A nanobody against a bacterial plasmid stabilization protein

How do you get a few antibody loops to hold on to the side of a helical surface? That was the problem posed by this bacterial plasmid stabilization protein. Its site mixed greasy side chains, which favor burial, with glutamates, which are costly to take out of water unless they find a partner. All structures and binding outcomes here were computed by a model, not measured.

The target sequence was: MNYAFHPEALQEYLDGVSWYAHISPRVAEAFILDAEGAIERILTHPRAWPVLEDDVRRCLLKRFPFAIYYCIEDAAITLYAVMHTSRRPGYWRSRTE

The starting nanobody was: QVQLVESVGGLVQPGDSLRLSCAASGPRFPVLGMAWFRQVPGKEREFVSHINFQDSANYADSVEGRFTISRDSAKRTVYLQMNTLAPEDTAAYYCAAGKDVVGPVTRPEDVDSWGQGTLVTVSS

In silico complex, binder last:
């Protein structure tokens, strides 16, 4: 199953990588591995997480305080947000339009 | 596990331009540092250009002002625009992906994955 980042979700992911890279390259690498693991779980079991609203689902990272928000559209998955869990959900809602 | 495939190079005349592309596969492309290196037979691979995930670019002195590196995240592709080519630019050109997310990719030991290489010949 294929996936793509919404442009703003990609920027959020890259911003997270940059933030952890300021701590150390090793921490940034761990964040990337955690995000890749979450994406792999989404691709392998796309319906394993419940729909929250408007067909959007959420997968939490295992080690870092982030969540990936996504939708399933036929044969593809769109990642709409890579969100720090301290933020209020919903700011990404316009991205699904 | 990034796989890198360069476009076909070519034979050109001095003063010509040529654009190389490098298609990258794998989930890590958005965060990778990417680079171009070149090699003349009998010599070590030498740095040409590097671009990081934030689109910050560096160039070897010998190509600065003539070559431009860029990337297209949607197409998962890195480009090298080579202008004002000279016979000294004749080499095998290699696309490269770095070991570290944030570190520069300016030496062969910084590279995790190499493309197969593509020959660019500038006639003398």
């Amino acid at each position: 199953m294929n996936y793509a980042f919404h442009p703003e979700a990609l920027q959020e992911y890259l911003d997270g990588v940059s933030w952890y890279a300021h701590i150390s390259p090793r921490v940034a690498e761990a964040f990337i591995l955690d995000a890749e693991g979450a994406i792999e779980r989404i691709l392998t079991h796309p319906r394993a997480w419940p729909v929250l609203e408007d067909d959007v689902r959420r997968c939490l990272l295992k080690r870092f305080p982030f969540a990936i928000y996504y939708c399933i559209e036929d044969a593809a998955i769109t990642l709409y947000a890579v969100m720090h869990t301290s933020r209020r959900p919903g700011y990404w809602r316009s991205r699904t339009e | 596990q990034v796989q890198l495939v360069e476009s076909v190079g070519g034979l050109v005349q001095p003063g010509d331009s040529l654009r190389l592309s490098c298609a990258a596969s794998g989930p890590r492309f958005p965060v990778l540092g990417m680079a171009w290196f070149r090699q003349v037979p009998g010599k070590e691979r030498e740095f040409v250009s590097h671009i990081n995930f934030q689109d910050s670019a560096n160039y070897a002195d010998s190509v600065e002002g003539r070559f431009t590196i860029s990337r297209d995240s949607a197409k998962r592709t890195v480009y090298l625009q080579m202008n004002t080519l000279a016979p000294e630019d004749t080499a095998a050109y290699y696309c490269a992906a770095g070991k570290d997310v944030v570190g520069p990719v300016t030496r062969p030991e910084d590279v995790d994955s190499w493309g197969q290489g593509t020959l660019v010949t500038v006639s003398s």

Numbering runs straight along each chain, with no antibody scheme. In the binder's CDR1, R28 formed salt bridges with target E29 and E36, P30 rested on L10, and V31 on Y13 and I32. In CDR2, F53 lay against target V17 and S18, and Q54 hydrogen-bonded to S18. In CDR3, V101 and V102 met target I32 and P25. Every substitution was made in the binder, on the best design so far, which I'll call the current lead.

We begin with P30V and F53I, replacing the proline on target L10 and the ring on V17 and S18. With these substitutions, the binder was predicted to bind about as strongly, so the lead stayed. V30 added target Y13, while I53 kept only V17. Binder R76 gained a hydrogen bond to target Y3, and R28 lost its bridge to E36. Gains and losses may have cancelled.

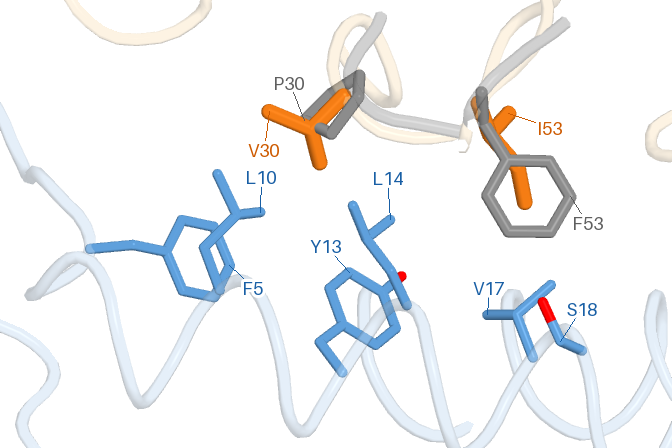
P30V and F53I near target L10, Y13, V17 and S18, with old side chains gray, new ones orange and target residues blue. The close-ups each come from a single predicted structure, whose polar contacts are dashed; the text follows the consensus of the predictions, so the two can differ.

The next variant combined P30M and V101Q, at residues touching target L10 and I32. It was expected to bind more loosely, and the model could not place it reliably. A polar amide may be a poor neighbor for I32, but the methionine could equally have been responsible.

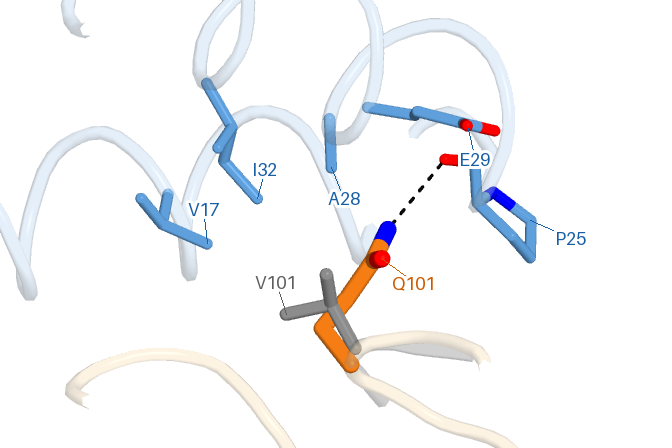
V101Q with target P25, A28, E29 and I32.

Then came R28N, at the arginine bridging target E29 and E36. The predicted interaction was weaker than the current lead's, with no dependable binding geometry. Asparagine is short and neutral, so it presumably could not replace those charge pairs.

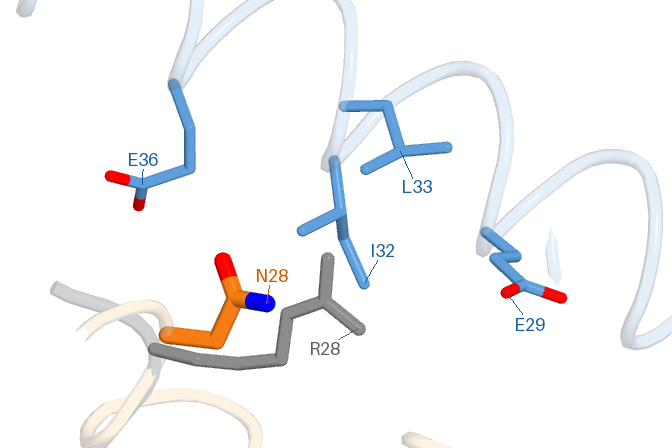
R28N with target E29, I32, L33 and E36.

P30L and Q54E changed the contact with target L10 and the hydrogen-bond partner of S18. This binder was predicted to hold about as strongly, and the lead was unchanged. L30 reached target F5 as well as L10, and E54 kept the bond to S18, which makes sense because a serine hydroxyl can donate to either an amide or a carboxylate.

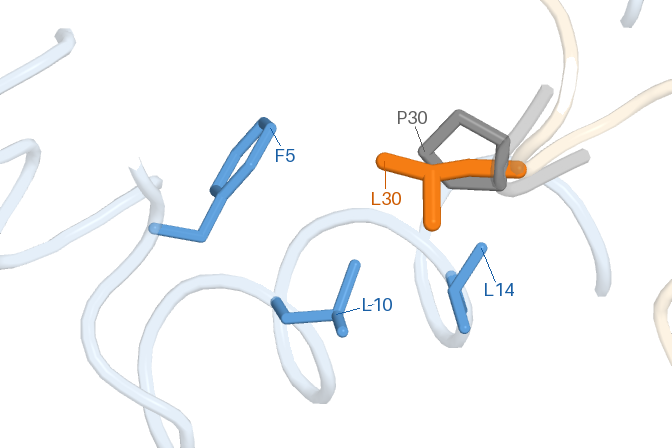
P30L with target F5, L10 and L14.

Now consider P27I, in CDR1, where the proline only grazed target Y3. After this substitution, the binder was expected to bind far more tightly, and it became the current lead. I27 lay against target E36 and I39. The larger, branched side chain probably covered nonpolar surface that proline had missed, including the carbon stem of the glutamate. Removing proline may also have let the loop settle differently.

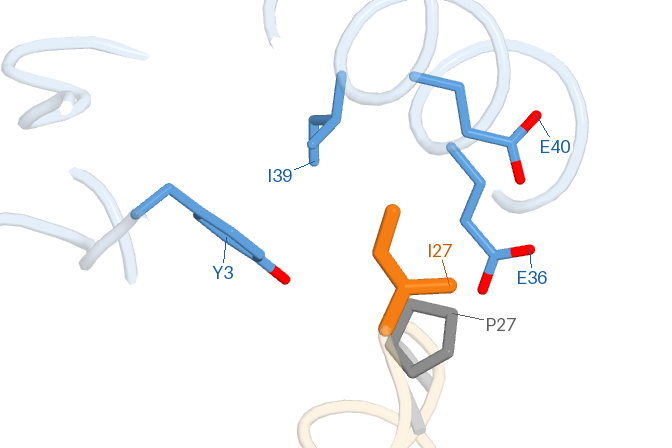
P27I with target Y3, E36, I39 and E40.

In this lead, binder R28 lay along target I32 and E36 and formed a salt bridge with E36, while F53 covered L14, V17 and S18. A variant carrying R28F and F53T had a predicted interaction far weaker than the lead's, and no trustworthy placement. It had given up a charge at one position and a ring at the other, and either could have mattered.

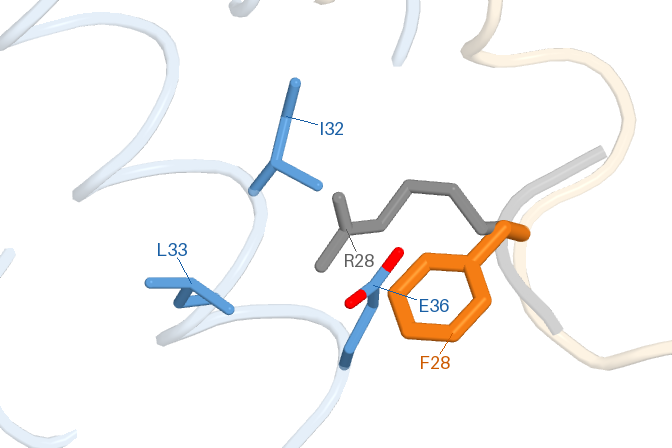
R28F with target I32, L33 and E36.

R28E and V31I altered that same partner of E36, along with the valine on target Y13 and I32. The binder was predicted to bind far less strongly, and its position was uncertain. Setting a glutamate beside target E36 should turn attraction into repulsion, although the isoleucine may have contributed too.

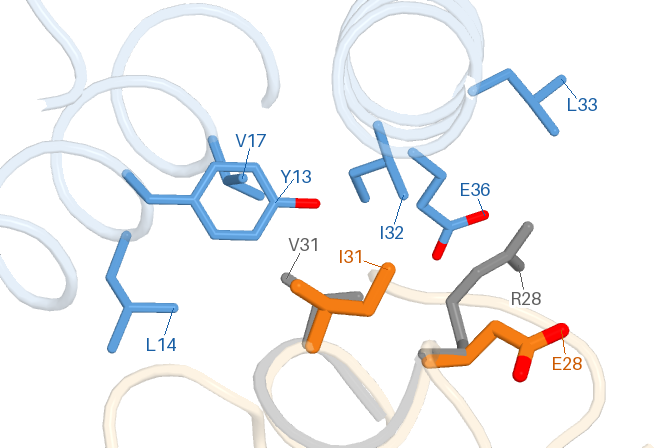
R28E and V31I, with the variant laid onto the earlier design's pose, near target Y13, I32 and E36.

V31I was also paired with F53L, changing the contacts with target Y13 and I32 and with L14, V17 and S18. Far looser binding was expected, and no convincing arrangement emerged. Both replacements were hydrophobic, which suggests that greasiness alone was not enough at one or both positions.

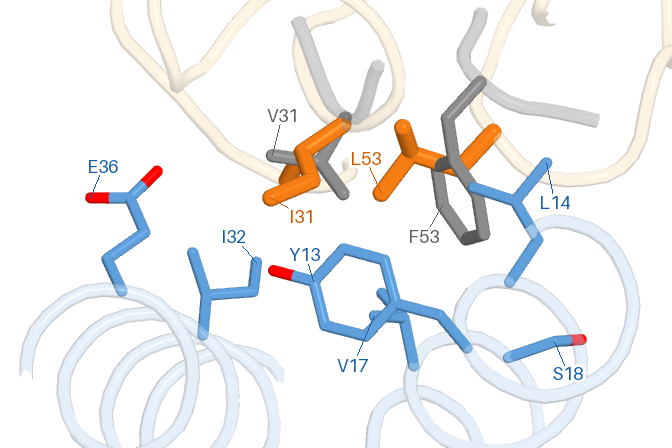
V31I and F53L with target Y13, L14, V17, S18 and I32.

D112E lengthened a CDR3 aspartate that had no stable contact with the target. The modelled interaction roughly matched that of the current lead, which was retained. The glutamate made no lasting contact either, so keeping the same charge away from the interface apparently changed little.

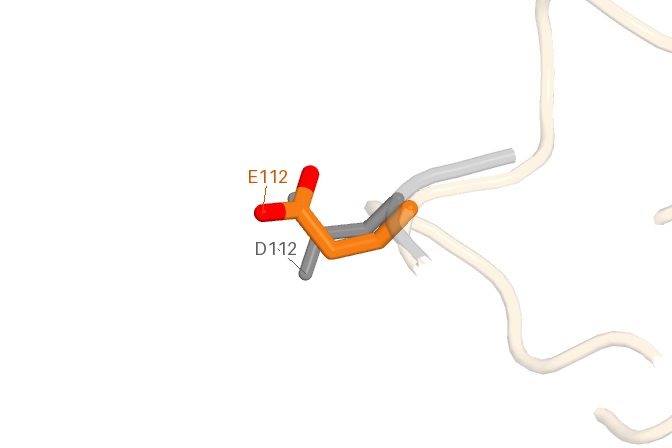
D112E, with no target residue near enough to be drawn.

Next, P30L was made by itself, at the proline on target L10. The binder was predicted to bind less strongly. Leucine again touched both F5 and L10, so a wider contact did not mean a better outcome. Perhaps proline's rigid backbone helped shape CDR1. The earlier neutral result with leucine had come with Q54E and on a different lead.

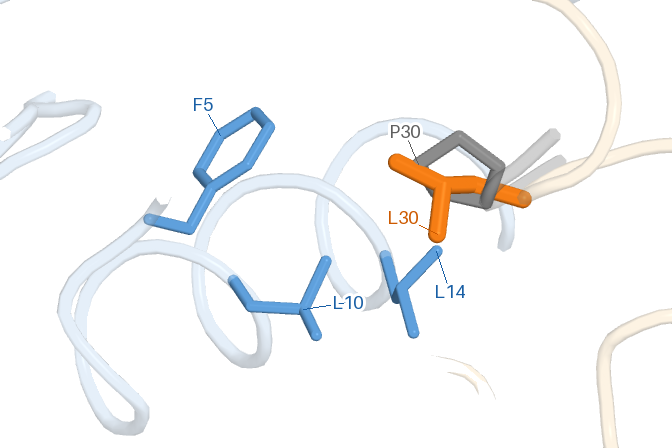
P30L on its own, with target F5, L10 and L14.

K99R and D112E changed two CDR3 residues, neither in steady contact with the target. Afterward, the binder was expected to bind tighter, and both substitutions entered the current lead. R99 lay against target E29 and formed a salt bridge with it, while E112 still stayed clear of the target. Since D112E alone had made little difference, the arginine was the likelier cause. Its broad guanidinium group can engage a carboxylate in ways that lysine's amine cannot.

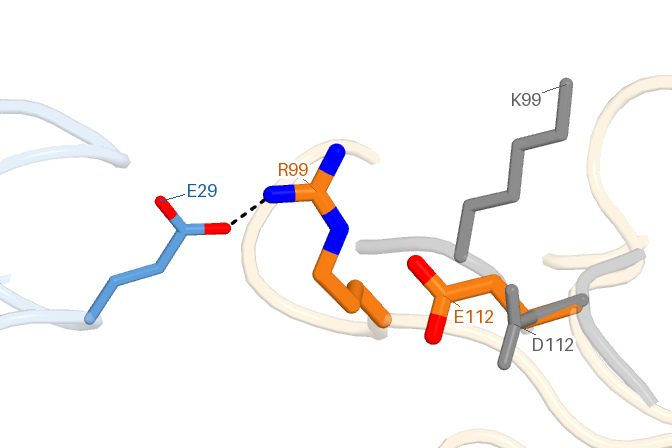
K99R and D112E, with the old binder laid onto the new pose, near target E29.

What about V31I alone, at the valine against target Y13 and I32? The predicted interaction was far weaker than the current lead's. I31 kept those neighbors and added V17, but binder R28 lost its contact with I32. I would infer that valine already filled the space, and that one extra carbon displaced the loop.

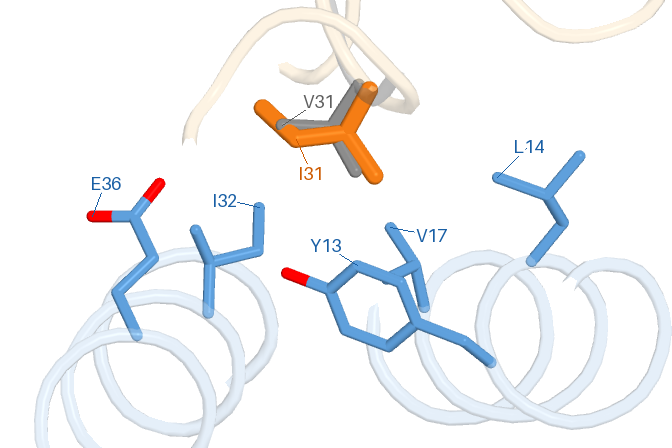
V31I with target Y13, V17 and I32.

F53W enlarged the ring that, in this lead, rested on target L14 and V17. The binder was predicted to bind far less strongly. W53 touched L14, V17 and S18, but binder Q54 lost its hydrogen bond to S18 and R28 came away from I32. The bulky indole may have fitted only by shifting the binder.

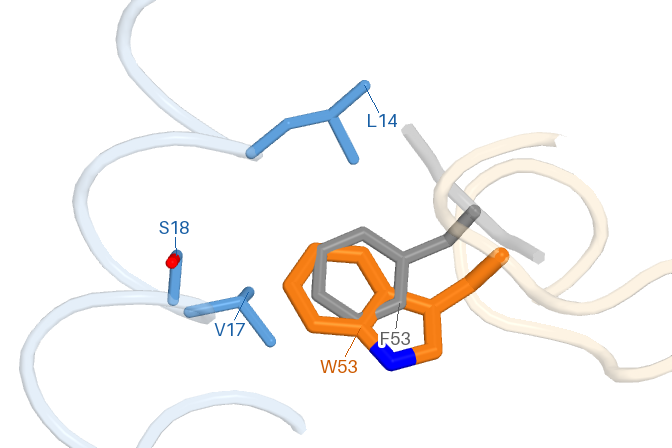
F53W with target L14, V17 and S18.

V31W and F53V replaced the valine on target Y13 and I32 and the ring on L14 and V17. This variant was expected to bind far more loosely, and could not be positioned with confidence. If isoleucine crowded position 31, tryptophan should crowd it more, though this pair did not separate that effect from the loss of the ring.

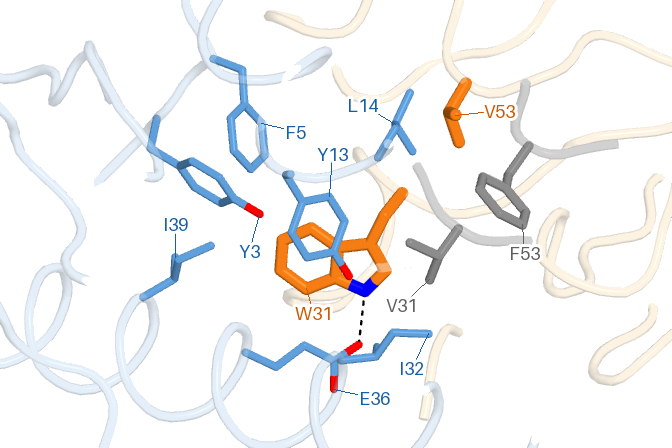
V31W and F53V with target Y13, L14, I32 and E36.

P30H and R99Y changed the proline on target L10 and the arginine paired with E29. The computed interaction was far weaker than the lead's. H30 touched F5 and L10, and Y99 moved against I32, with no salt bridge. Binder R28 also lost I32, and F53 lost L14. The missing charge pair is a plausible cause, but so is the proline's removal.

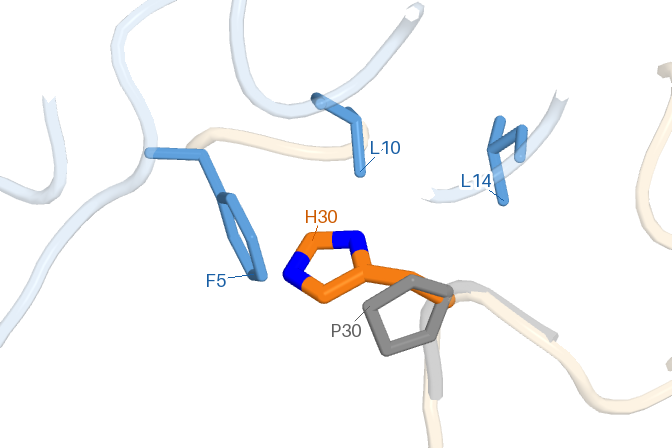
P30H with target F5, L10 and L14.

I27V and P30S acted on the isoleucine against target E36 and I39 and the proline on L10. The binder was predicted to bind far less strongly, without a reliable fit to the target. Both substitutions removed nonpolar bulk, and serine may also have loosened the loop.

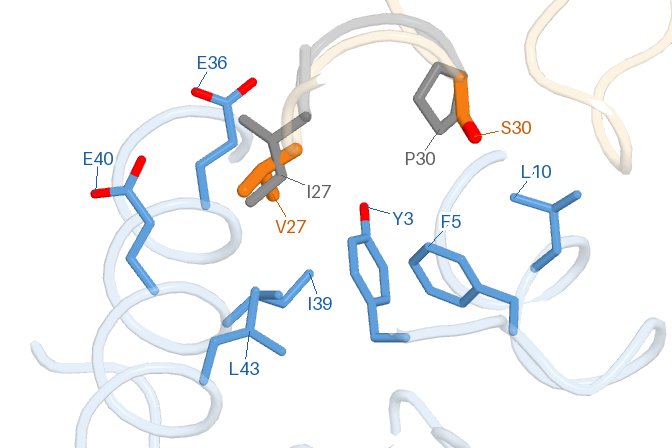
I27V and P30S with target L10, E36 and I39.

F53V was then tested alone, at the ring on target L14 and V17. Far looser binding was expected. V53 only brushed L14, and binder R28 lost I32. Valine was probably too short to reach across to V17, a contact that the longer isoleucine had kept in the first variant.

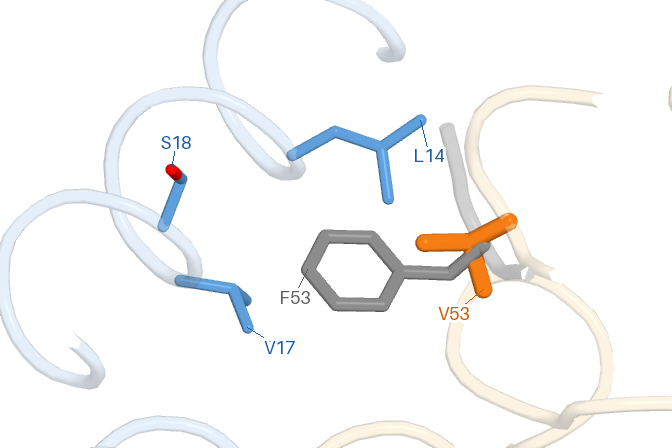
F53V with target L14, V17 and S18.

M34L and F53Y changed a CDR1 methionine with no persistent target contact and the ring on L14 and V17. The predicted interaction was stronger, and this variant became the current lead. L34 also stayed off the target, Y53 rested on V17 without L14, and binder R28 lost I32. These contacts do not explain the gain. Tyrosine's hydroxyl might suit a partly exposed spot, or leucine might support the loops from within, but neither was tested alone.

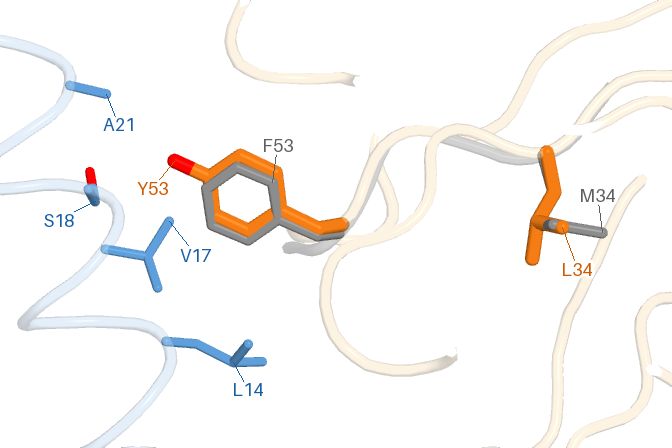
F53Y and M34L with target L14, V17, S18 and A21.

R28Y replaced the arginine that lay against target E36 and formed a salt bridge with it. The binder was predicted to bind far less strongly. Y28 made a backbone hydrogen bond to target Y3, binder F29 moved onto E36, I39 and E40, and I27 lost Y3, E36 and I39. The loop appeared to have slipped along the target, suggesting that the arginine had helped hold it in register.

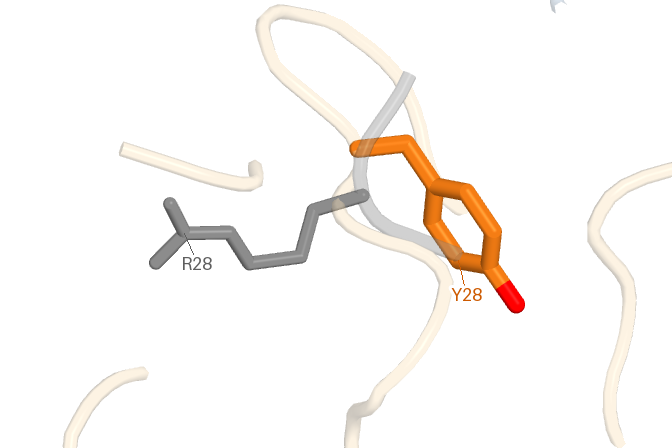
R28Y, with the old binder laid onto the new pose and no target residue near enough to be drawn.

The best design overall therefore carried P27I, M34L, F53Y, K99R and D112E. It was predicted to bind far more strongly than the start, with moderate confidence in the modelled interface.

Its sequence was: QVQLVESVGGLVQPGDSLRLSCAASGIRFPVLGLAWFRQVPGKEREFVSHINYQDSANYADSVEGRFTISRDSAKRTVYLQMNTLAPEDTAAYYCAAGRDVVGPVTRPEDVESWGQGTLVTVSS

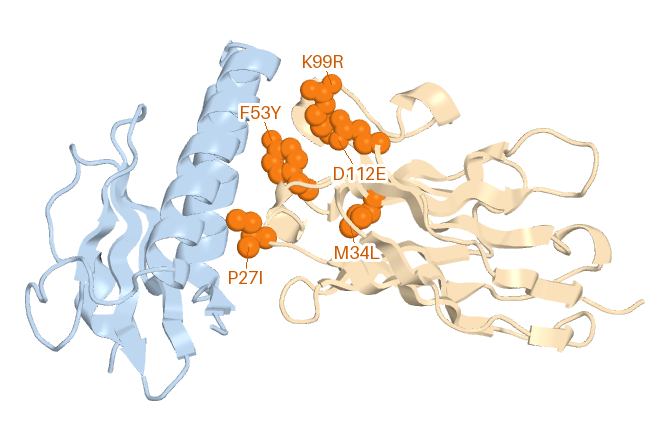
The whole final complex, with the target pale blue, the binder pale orange and side chains that differ from the start as orange spheres.

So what did this target want? The predictions favored a CDR1 with isoleucine at 27 against target Y3, E36, I39 and E40, proline at 30 on L10, and a small valine at 31 against Y13 and I32. They favored arginines at binder positions 28 and 99, paired with target E36 and E29. At 53 they favored a single aromatic ring on target V17, with tyrosine doing best in the company of L34, although isoleucine was tolerated in one early pair. Binder R76 on target Y3 and V101 on A28 completed the interface, but neither was changed alone.

The predictions argued against removing the positive charge at 28, enlarging 31, or putting either valine or tryptophan at 53, and no variant that replaced P30 came out ahead. Above all, they favored side chains of the right size and charge for each spot over those that simply touched more of the target.